# Substitutions in an antibody Fv against a P-II family nitrogen regulator

The target was a P-II family nitrogen regulator from Clostridia.

Target sequence: MQLVIMIIHDSDHMNSILVKMMEAGIKGGSLIDCEGALQAIGRASSDPPPVFGSLREYLNPESAAKNKLLLCAMEDEKVAVAKQIANEVTGGLSKPNTGVMFCLPLLSHEGLK

Starting Fv: VH: QVQLVQSGGGLVKPGGSLRLSCAASGFTLGDEHMSWIRQAPGKGLEWVSDISAGSGNTEYADFVKGRLTISRDNVKNSMYLHMNSLRVEDTAVYYCARGYPFFAVWGQGTLVTVSA VL: EIVMTQSPGTLSLSPGETATLSCRASQMIYNSGIAWYQQRRGQAPRLLIYGASNRFTDTPDRFRGSGSGTDFILTISRLEPEDFAVYYCQYSRISGVTFGQGTKLEIK

The two are predicted to dock like this:
């Protein structure tokens, strides 16, 4: 059993991923609003750091607006299900400013049904 | 343990109808993504249709739309393939399978023969 | 539409040898959607590999999946008599499933 951590930059993509995961038999999960480290640095500074070309986008509130973080526990074979859904909905997690997925083994759990 | 047991099938004439059954044990069928996959004699595997967990949304391959209908009965923990207007080229072994995007559990297969 | 093309169509080998089975997609696809199945004569297919390289439960470690993009490989080392069967690759999309046409691995 694994904990999947999925961070998706586009909230419409995250909503579609959640629906498709439910349709594939993956239930539950918790959704959290989050932000990237460069966005947090830009907000914390009264004088934003000078940045080069494409990096400037990471400090722009509109382009780095609300990321969605999904926490979802699932069986090992369901992790591949979640990966395929995320890739199809987003057009590929490897694309810039799209998202990231982490998979961690669960040593134990309580409260899962 | 987890099983899919199929029934139905047999010989029918072109234009005929048939209902294939797939009964699940060891899990709740309505909580899983379920599919029908067929294999003509001596040929490869061909996806036919599926039904989503929960809501029961259905998808069909283009070659079978309008003639084959997938359904689910959660009380009997079973799914069905309703086959109408059958053609000789529909002759195949039909498998039910659990999973998405991969089929980890398969039924034993049911032969459907369509001939005059 | 994505087409999965397997090669060779038939592969004739002896027990103990190594088989290399190829699956090519008509366009770039995600590794997470690729699976390999074994079908012995008279039996239902059996999942061997999912997500391009992950062995399914009870798949022997002599079965290895690899590849990315458009080119995927199933390698079977130290062939056993029970390994002589038909092998299918498969790619799943949200809107449907495509199988390759199969590779028959037969005893020489």
């Amino acid at each position: 059993m694994q904990l999947v951590i999925m961070i998706i930059h586009d909230s419409d993509h995250m909503n579609s991923i959640l629906v498709k995961m439910m349709e594939a038999g993956i239930k539950g999960g918790s959704l959290i609003d989050c932000e990237g480290a460069l966005q947090a640095i830009g907000r914390a500074s009264s004088d934003p750091p000078p940045v080069f070309g494409s990096l400037r986008e990471y400090l722009n509130p509109e382009s780095a607006a609300k990321n969605k973080l999904l926490l979802c526990a699932m069986e090992d074979e369901k992790v591949a299900v979640a990966k395929q859904i995320a890739n199809e909905v987003t057009g590929g997690l490897s694309k810039p400013n799209t998202g990231v997925m982490f998979c961690l083994p669960l040593l134990s759990h309580e409260g899962l049904k | 343990q987890v099983q899919l047991v199929q029934s139905g099938g047999g010989l029918v004439k072109p234009g005929g109808s048939l209902r294939l059954s797939c009964a699940a044990s060891g899990f709740t069928l309505g909580d899983e993504h379920m599919s029908w996959i067929r294999q003509a004699p001596g040929k490869g595997l061909e996806w036919v249709s599926d039904i989503s967990a929960g809501s029961g949304n259905t998808e069909y391959a283009d070659f079978v739309k309008g003639r084959l209908t997938i359904s689910r009965d959660n009380v009997k923990n079973s799914m069905y393939l309703h086959m109408n207007s059958l053609r000789v080229e529909d002759t195949a072994v039909y498998y039910c399978a659990r999973g998405y995007p991969f089929f980890a559990v398969w039924g034993q297969g049911t032969l459907v023969t369509v001939s005059a | 539409e994505i087409v999965m093309t397997q090669s060779p169509g038939t592969l004739s080998l002896s027990p103990g040898e190594t088989a290399t089975l190829s699956c090519r997609a008509s366009q770039m696809i995600y590794n997470s959607g690729i699976a390999w199945y074994q079908q012995r004569r008279g039996q239902a297919p059996r999942l061997l590999i999912y997500g391009a390289s992950n062995r399914f439960t009870d798949t022997p470690d002599r079965f290895r999946g690899s590849g990315s993009g458009t080119d995927f490989i199933l390698t079977i080392s130290r062939l056993e008599p029970e390994d002589f069967a038909v092998y299918y690759c498969q790619y799943s999309r949200i809107s449907g499933v495509t199988f390759g046409q199969g590779t028959k691995l037969e005893i020489k």

The site comprised two mostly helical stretches, K20 to K27 and D76 to G92, each ending in a loop. Numbering is sequential along each chain; antibody residues carry VH or VL, and unprefixed residues belong to the target. All structures and binding effects described here were predicted computationally, not measured.

## 1. VH S55T

VH S55, in CDR-H2, only grazed E23. With threonine, the modelled interaction was essentially unchanged, and the parent sequence was kept. The extra methyl group brought just a marginal contact with M22.

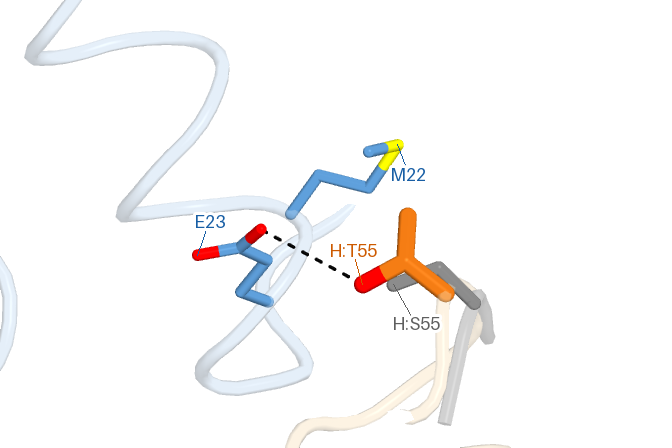
VH S55T beside M22 and E23, with the old side chain gray, the new one orange and target residues blue. Each close-up shows one of several predicted models, with close polar atoms joined by dashes; a bond that most other predictions lack is treated as absent in the text.

## 2. VH H33Y, VL S32N and VL G33S

VH H33 lightly touched E23 and A24. VL S32 packed against K83 and Q84 and hydrogen-bonded to Q84 and N87, while the VL G33 backbone bonded to Q84. The modelled interaction became far weaker, with no reliable pose. Crowding around Q84 was one possible cause, though no substitution was isolated.

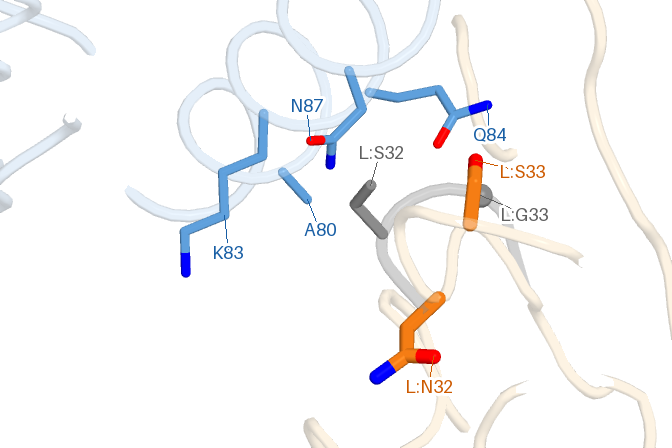
VL S32N and VL G33S, overlaid on the parent pose, near K83, Q84 and N87.

## 3. VH D31S and VH E32F

In CDR-H1, VH D31 formed a salt bridge with K27, and VH E32 another with K78. Replacing both weakened the modelled interaction sharply. The variant could not be placed confidently; lost charge pairing or the bulky phenylalanine may have been responsible.

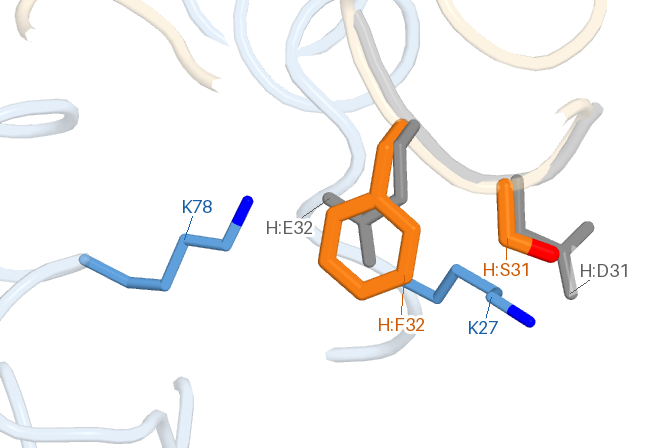
VH D31S and VH E32F, overlaid on the parent pose, with K27 and K78.

## 4. VL Y30G

VL Y30, in CDR-L1, lay against N87, E88, G91 and G92 and hydrogen-bonded to the backbones of N87 and G91. Glycine gave a much weaker modelled interaction and no dependable pose. Removing the side chain probably cost an anchor at the helix end.

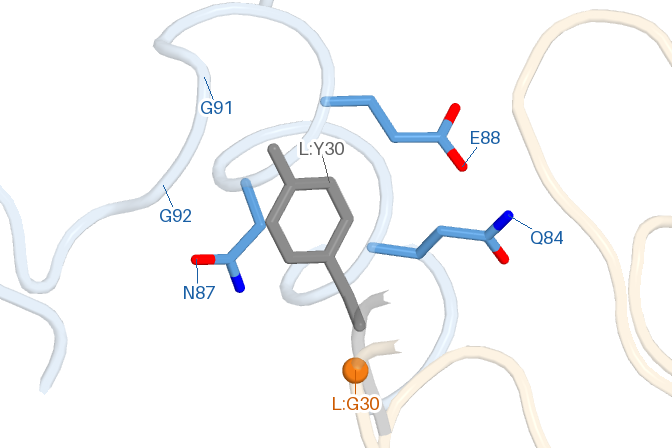
VL Y30G with N87, E88, G91 and G92.

## 5. VL Y30L

Leucine replaced the same tyrosine, which covered the turn from N87 to G92. Again the modelled interaction was far weaker and the pose uncertain. Hydrophobic bulk without a flat ring or hydroxyl was apparently insufficient.

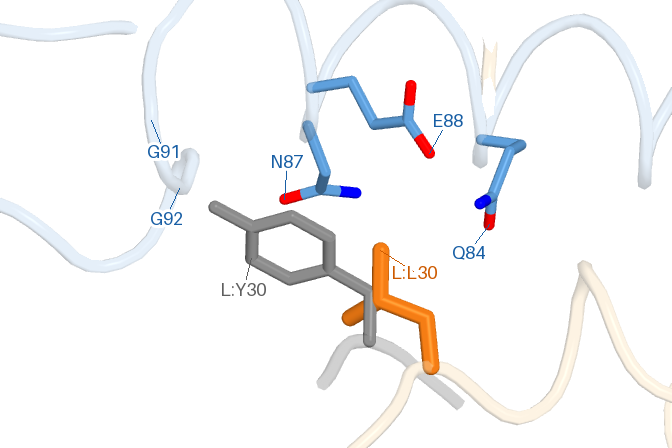
VL Y30L beside N87, E88, G91 and G92.

## 6. VH E32D and VL Y30S

This variant shortened the acid paired with K78 and exchanged the ring against G91 and G92 for serine. A large weakening of the modelled interaction followed, without a trustworthy pose. Tyrosine loss could have sufficed, leaving the aspartate's effect unknown.

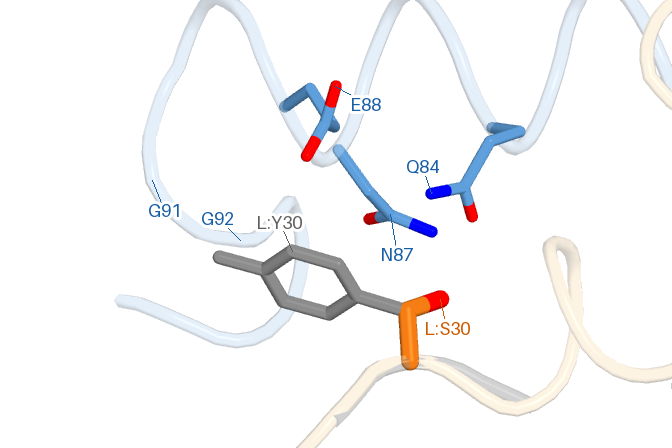
VL Y30S, overlaid on the parent pose, near N87, E88, G91 and G92.

## 7. VH N57R and VL I94L

VH N57 hydrogen-bonded to E23. VL I94, in CDR-L3, rested against K20 and E88, with a backbone hydrogen bond to E88. The modelled interaction got stronger, and this variant became the parent sequence.

Arginine formed a salt bridge with E23, although near the like-charged K20, and leucine preserved the isoleucine's contacts. Either the charge pair or a better-fitting branch might have helped.

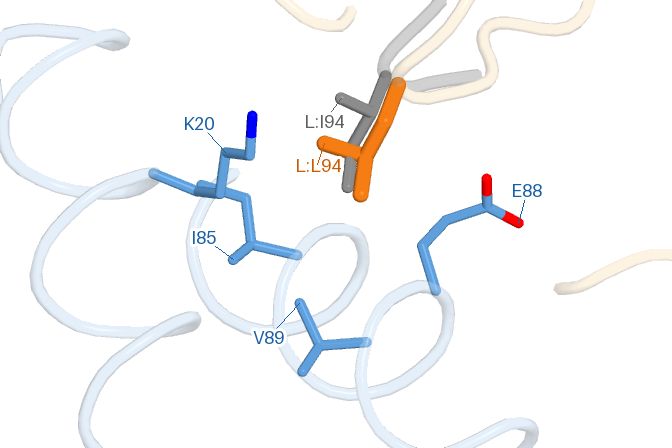
VL I94L among K20, I85, E88 and V89.

## 8. VL Y91M and VL L94A

VL Y91 hydrogen-bonded to Q84, and VL L94 packed against K20 and E88. The substitutions left the modelled interaction weaker. Methionine found no consistent contact, and alanine retained only the backbone bond. VH H33 gained packing against A24, but other residues lost theirs against I85 and E88, suggesting a wider loosening.

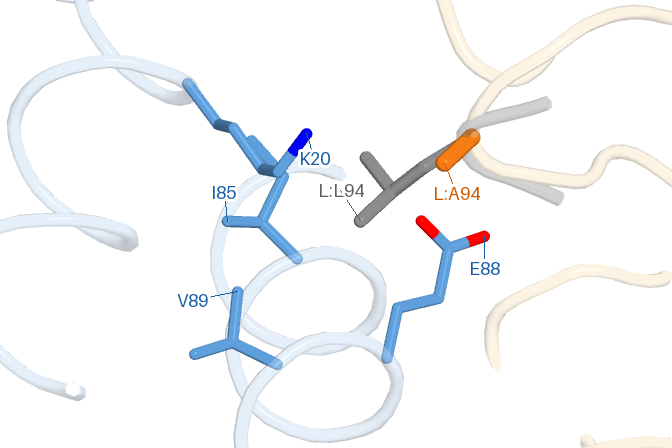
VL L94A among K20, I85, E88 and V89.

## 9. VL Y30N

In the new parent sequence, VL Y30 retained its packing and bonded to the backbones of N87, G91 and G92. Asparagine weakened the modelled interaction greatly, and no clear pose emerged. A short amide presumably could not match the tyrosine's reach or surface.

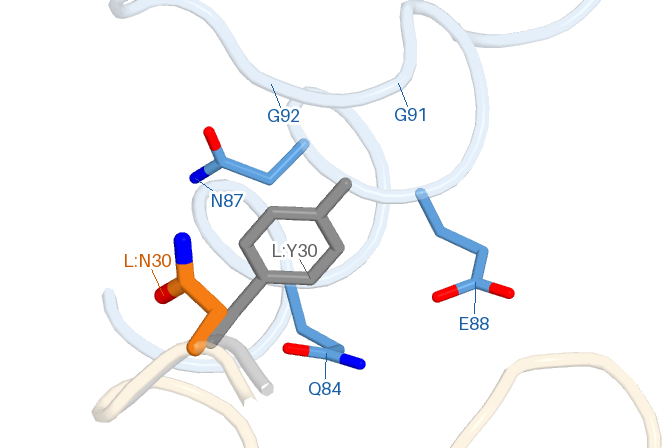
VL Y30N near N87, E88, G91 and G92.

## 10. VH A53N, VL F56L and VL L94F

VH A53 sat against E23, their backbones hydrogen-bonded. VL F56 skimmed E77, and VL L94 contacted K20 and E88. The modelled interaction was much weaker. Either enlarged side chain might have clashed, but there was no reliable pose to check.

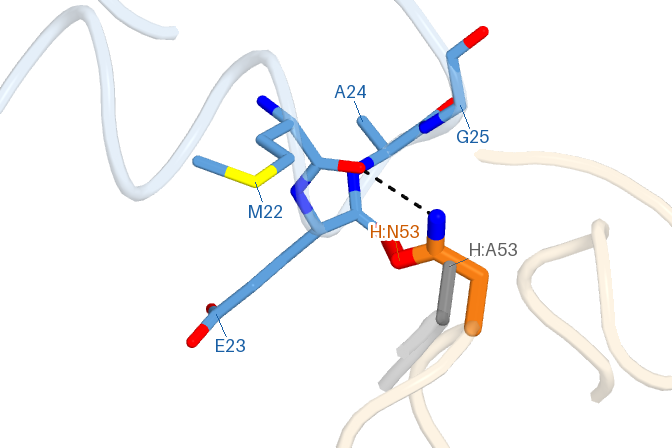
VH A53N beside M22, E23, A24 and G25.

## 11. VL Y30F and VL L94D

VL Y30 bonded to the target backbone at the helix end, and both it and VL L94 packed against E88. Together the substitutions made the modelled interaction far weaker and left the pose unresolved. Phenylalanine lacked the bonding hydroxyl, while aspartate could have repelled E88; the two explanations could not be separated.

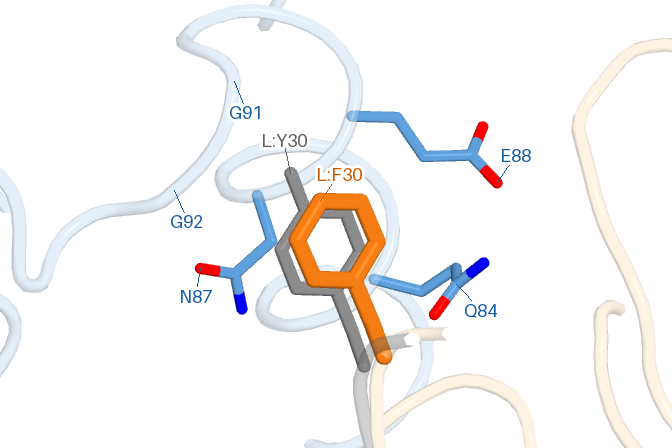
VL Y30F with N87, E88, G91 and G92.

## 12. VH E32Q, VH S52R and VL S32Y

VH E32 now only brushed K78, VH S52 lay against E23, and VL S32 hydrogen-bonded to Q84 and N87. The modelled interaction weakened.

Arginine gained a salt bridge with E23, but tyrosine kept only the serine's packing against K83 and Q84, and contacts shifted elsewhere. The missing hydrogen bonds may have outweighed the new charge pair.

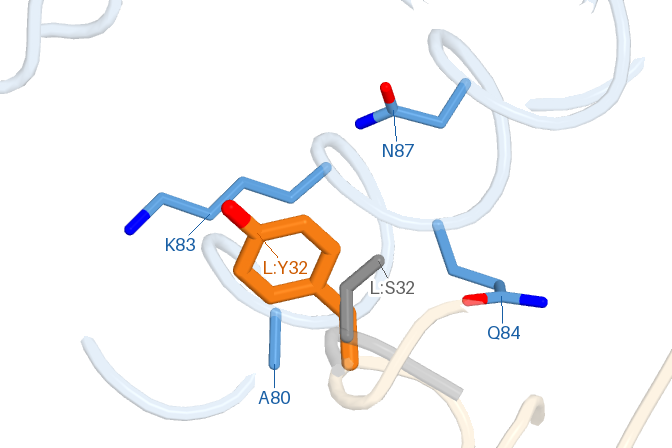
VL S32Y beside A80, K83, Q84 and N87.

## 13. VH E32Q and VL Y50I

VH E32 made marginal contact with K78, while the framework residue VL Y50 covered E77 and A80. The modelled interaction held about level, so the parent sequence stayed.

Glutamine hydrogen-bonded to K78, and isoleucine packed against A80 alone. Gains around E23, A24 and K27 perhaps offset lost packing, including at Q84 and I85.

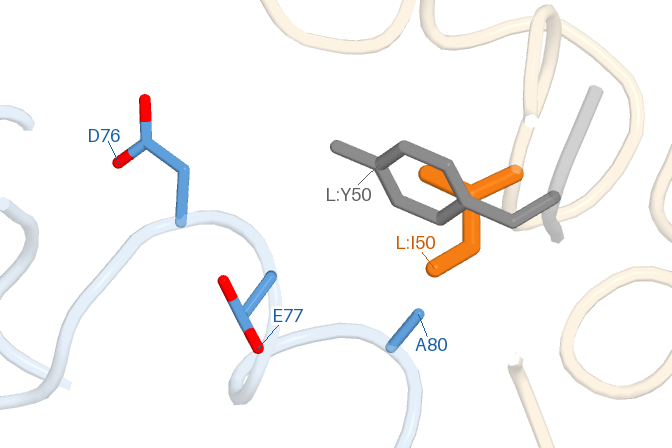
VL Y50I near D76, E77 and A80.

## 14. VH A53R, VL Y91N and VL R93N

VH A53 held the E23 backbone, VL Y91 bonded to Q84, and VL R93 made packing contact and a salt bridge with E88. This variant had a far weaker modelled interaction and no credible pose. Disturbing three contact points at once was probably too much.

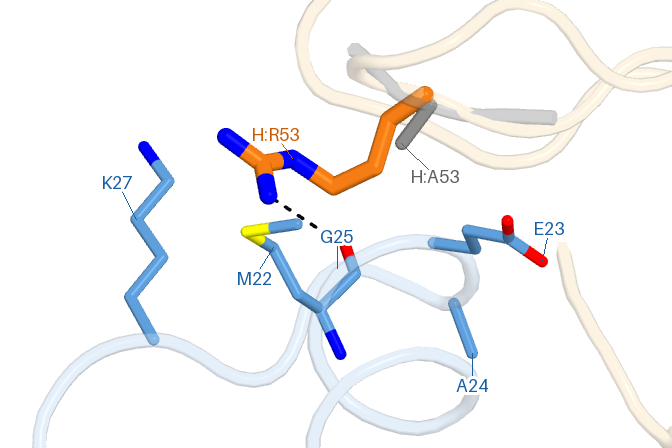
VH A53R with M22, E23, A24, G25 and K27.

## 15. VH P101A

VH P101, in CDR-H3, packed against V81 and Q84. Alanine strengthened the modelled interaction and entered the parent sequence.

It hardly touched V81 itself, but VH Y100 and VH F102 both gained packing there, as did VH H33 against A24. Removing the rigid proline ring likely let the neighbouring aromatics settle onto the helix.

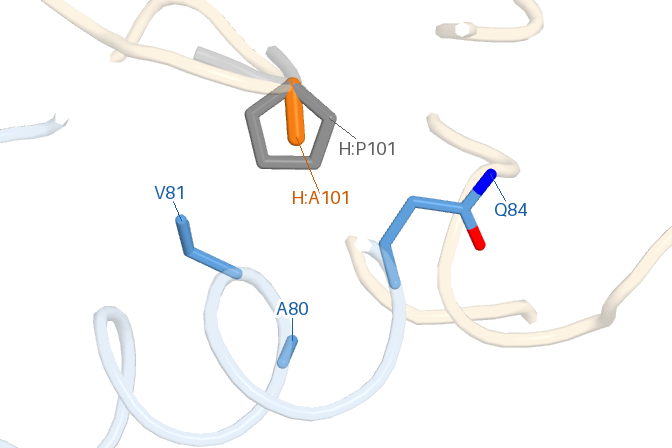
VH P101A beside A80, V81 and Q84.

## 16. VH G54Y, VH R57N and VL S92T

VH G54 had no persistent target contact, VH R57 paired with E23 near K20, and the VL S92 backbone bonded to Q84. The modelled interaction grew stronger, and all three substitutions were carried forward.

Tyrosine packed against M22 and K27, the restored asparagine and VH S55 hydrogen-bonded to E23, and threonine kept the backbone bond. VH D31 lost its salt bridge with K27, and VL Y91 a hydrogen bond to E88. New aromatic packing and less repulsion from K20 were plausible contributors, neither tested alone.

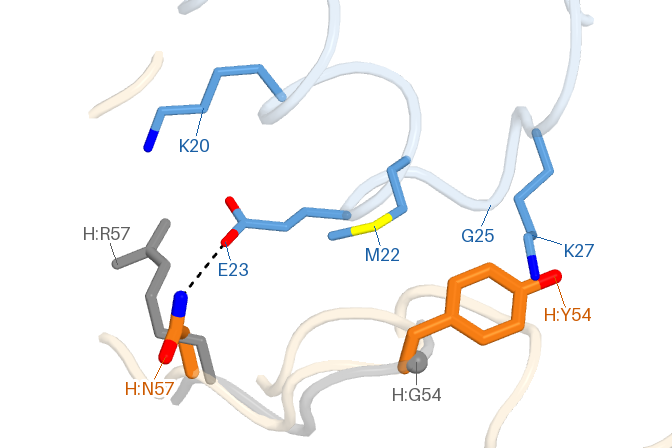
VH R57N and VH G54Y with K20, M22, E23 and K27.

## 17. VH S52G, VL G51A and VL R93P

VH S52 rested against E23 and VL R93 against E88, while VL G51 grazed A80. The modelled interaction changed little, and the parent sequence was retained.

All three new residues made only faint contact, and hydrogen bonds to E23 and the Q84 backbone disappeared. Added packing against G25 and Q84, plus a bond from VL Y91 to E88, may have compensated.

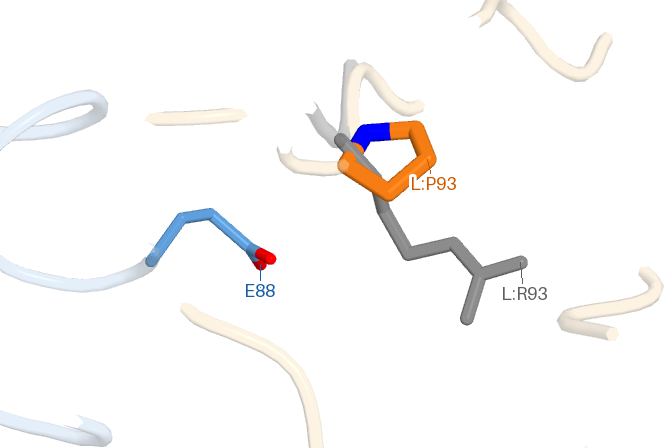
VL R93P beside E88.

## The final design and what the predictions favored

Variant 16 was the best overall, with a far stronger modelled interaction than the start and a confidently predicted interface. It carried VH G54Y, VH P101A, VL S92T and VL I94L.

Final Fv: VH: QVQLVQSGGGLVKPGGSLRLSCAASGFTLGDEHMSWIRQAPGKGLEWVSDISAYSGNTEYADFVKGRLTISRDNVKNSMYLHMNSLRVEDTAVYYCARGYAFFAVWGQGTLVTVSA VL: EIVMTQSPGTLSLSPGETATLSCRASQMIYNSGIAWYQQRRGQAPRLLIYGASNRFTDTPDRFRGSGSGTDFILTISRLEPEDFAVYYCQYTRLSGVTFGQGTKLEIK

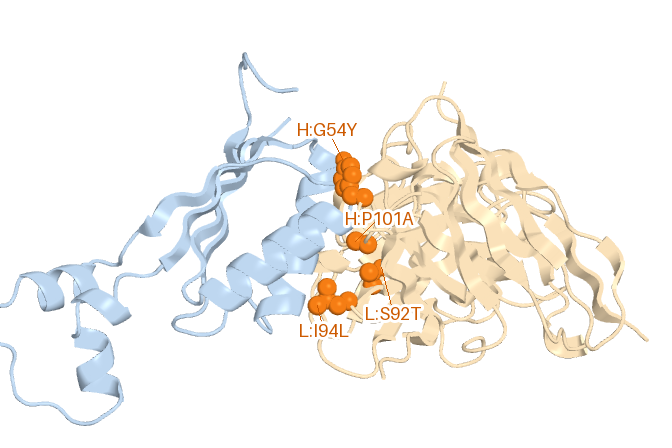
The final complex, with the target pale blue, the Fv pale orange and side chains that differ from the start as orange spheres.

The predictions most clearly favored tyrosine at VL 30, packing over the helix end and bonding to the G91 and G92 backbones. Around Q84, they favored small residues at VL 32 and VL 33, with hydrogen bonds from VL S32, VL Y91 and the backbones of VL G33 and VL T92. An aliphatic side chain at VL 94 suited K20, E88 and V89.

On VH, the preferred arrangement was alanine at 101 between aromatics covering V81, tyrosine at 54 against M22 and K27, a small residue at 53, and neutral hydrogen-bond donors around E23. Individual salt bridges appeared dispensable.

Above all, the predictions argued against replacing VL Y30. On the less certain evidence of combined substitutions, they also disfavored enlarging VL S32 or VH A53, replacing VL Y91, putting small, aromatic or acidic residues at VL 94, and removing both CDR-H1 acids together.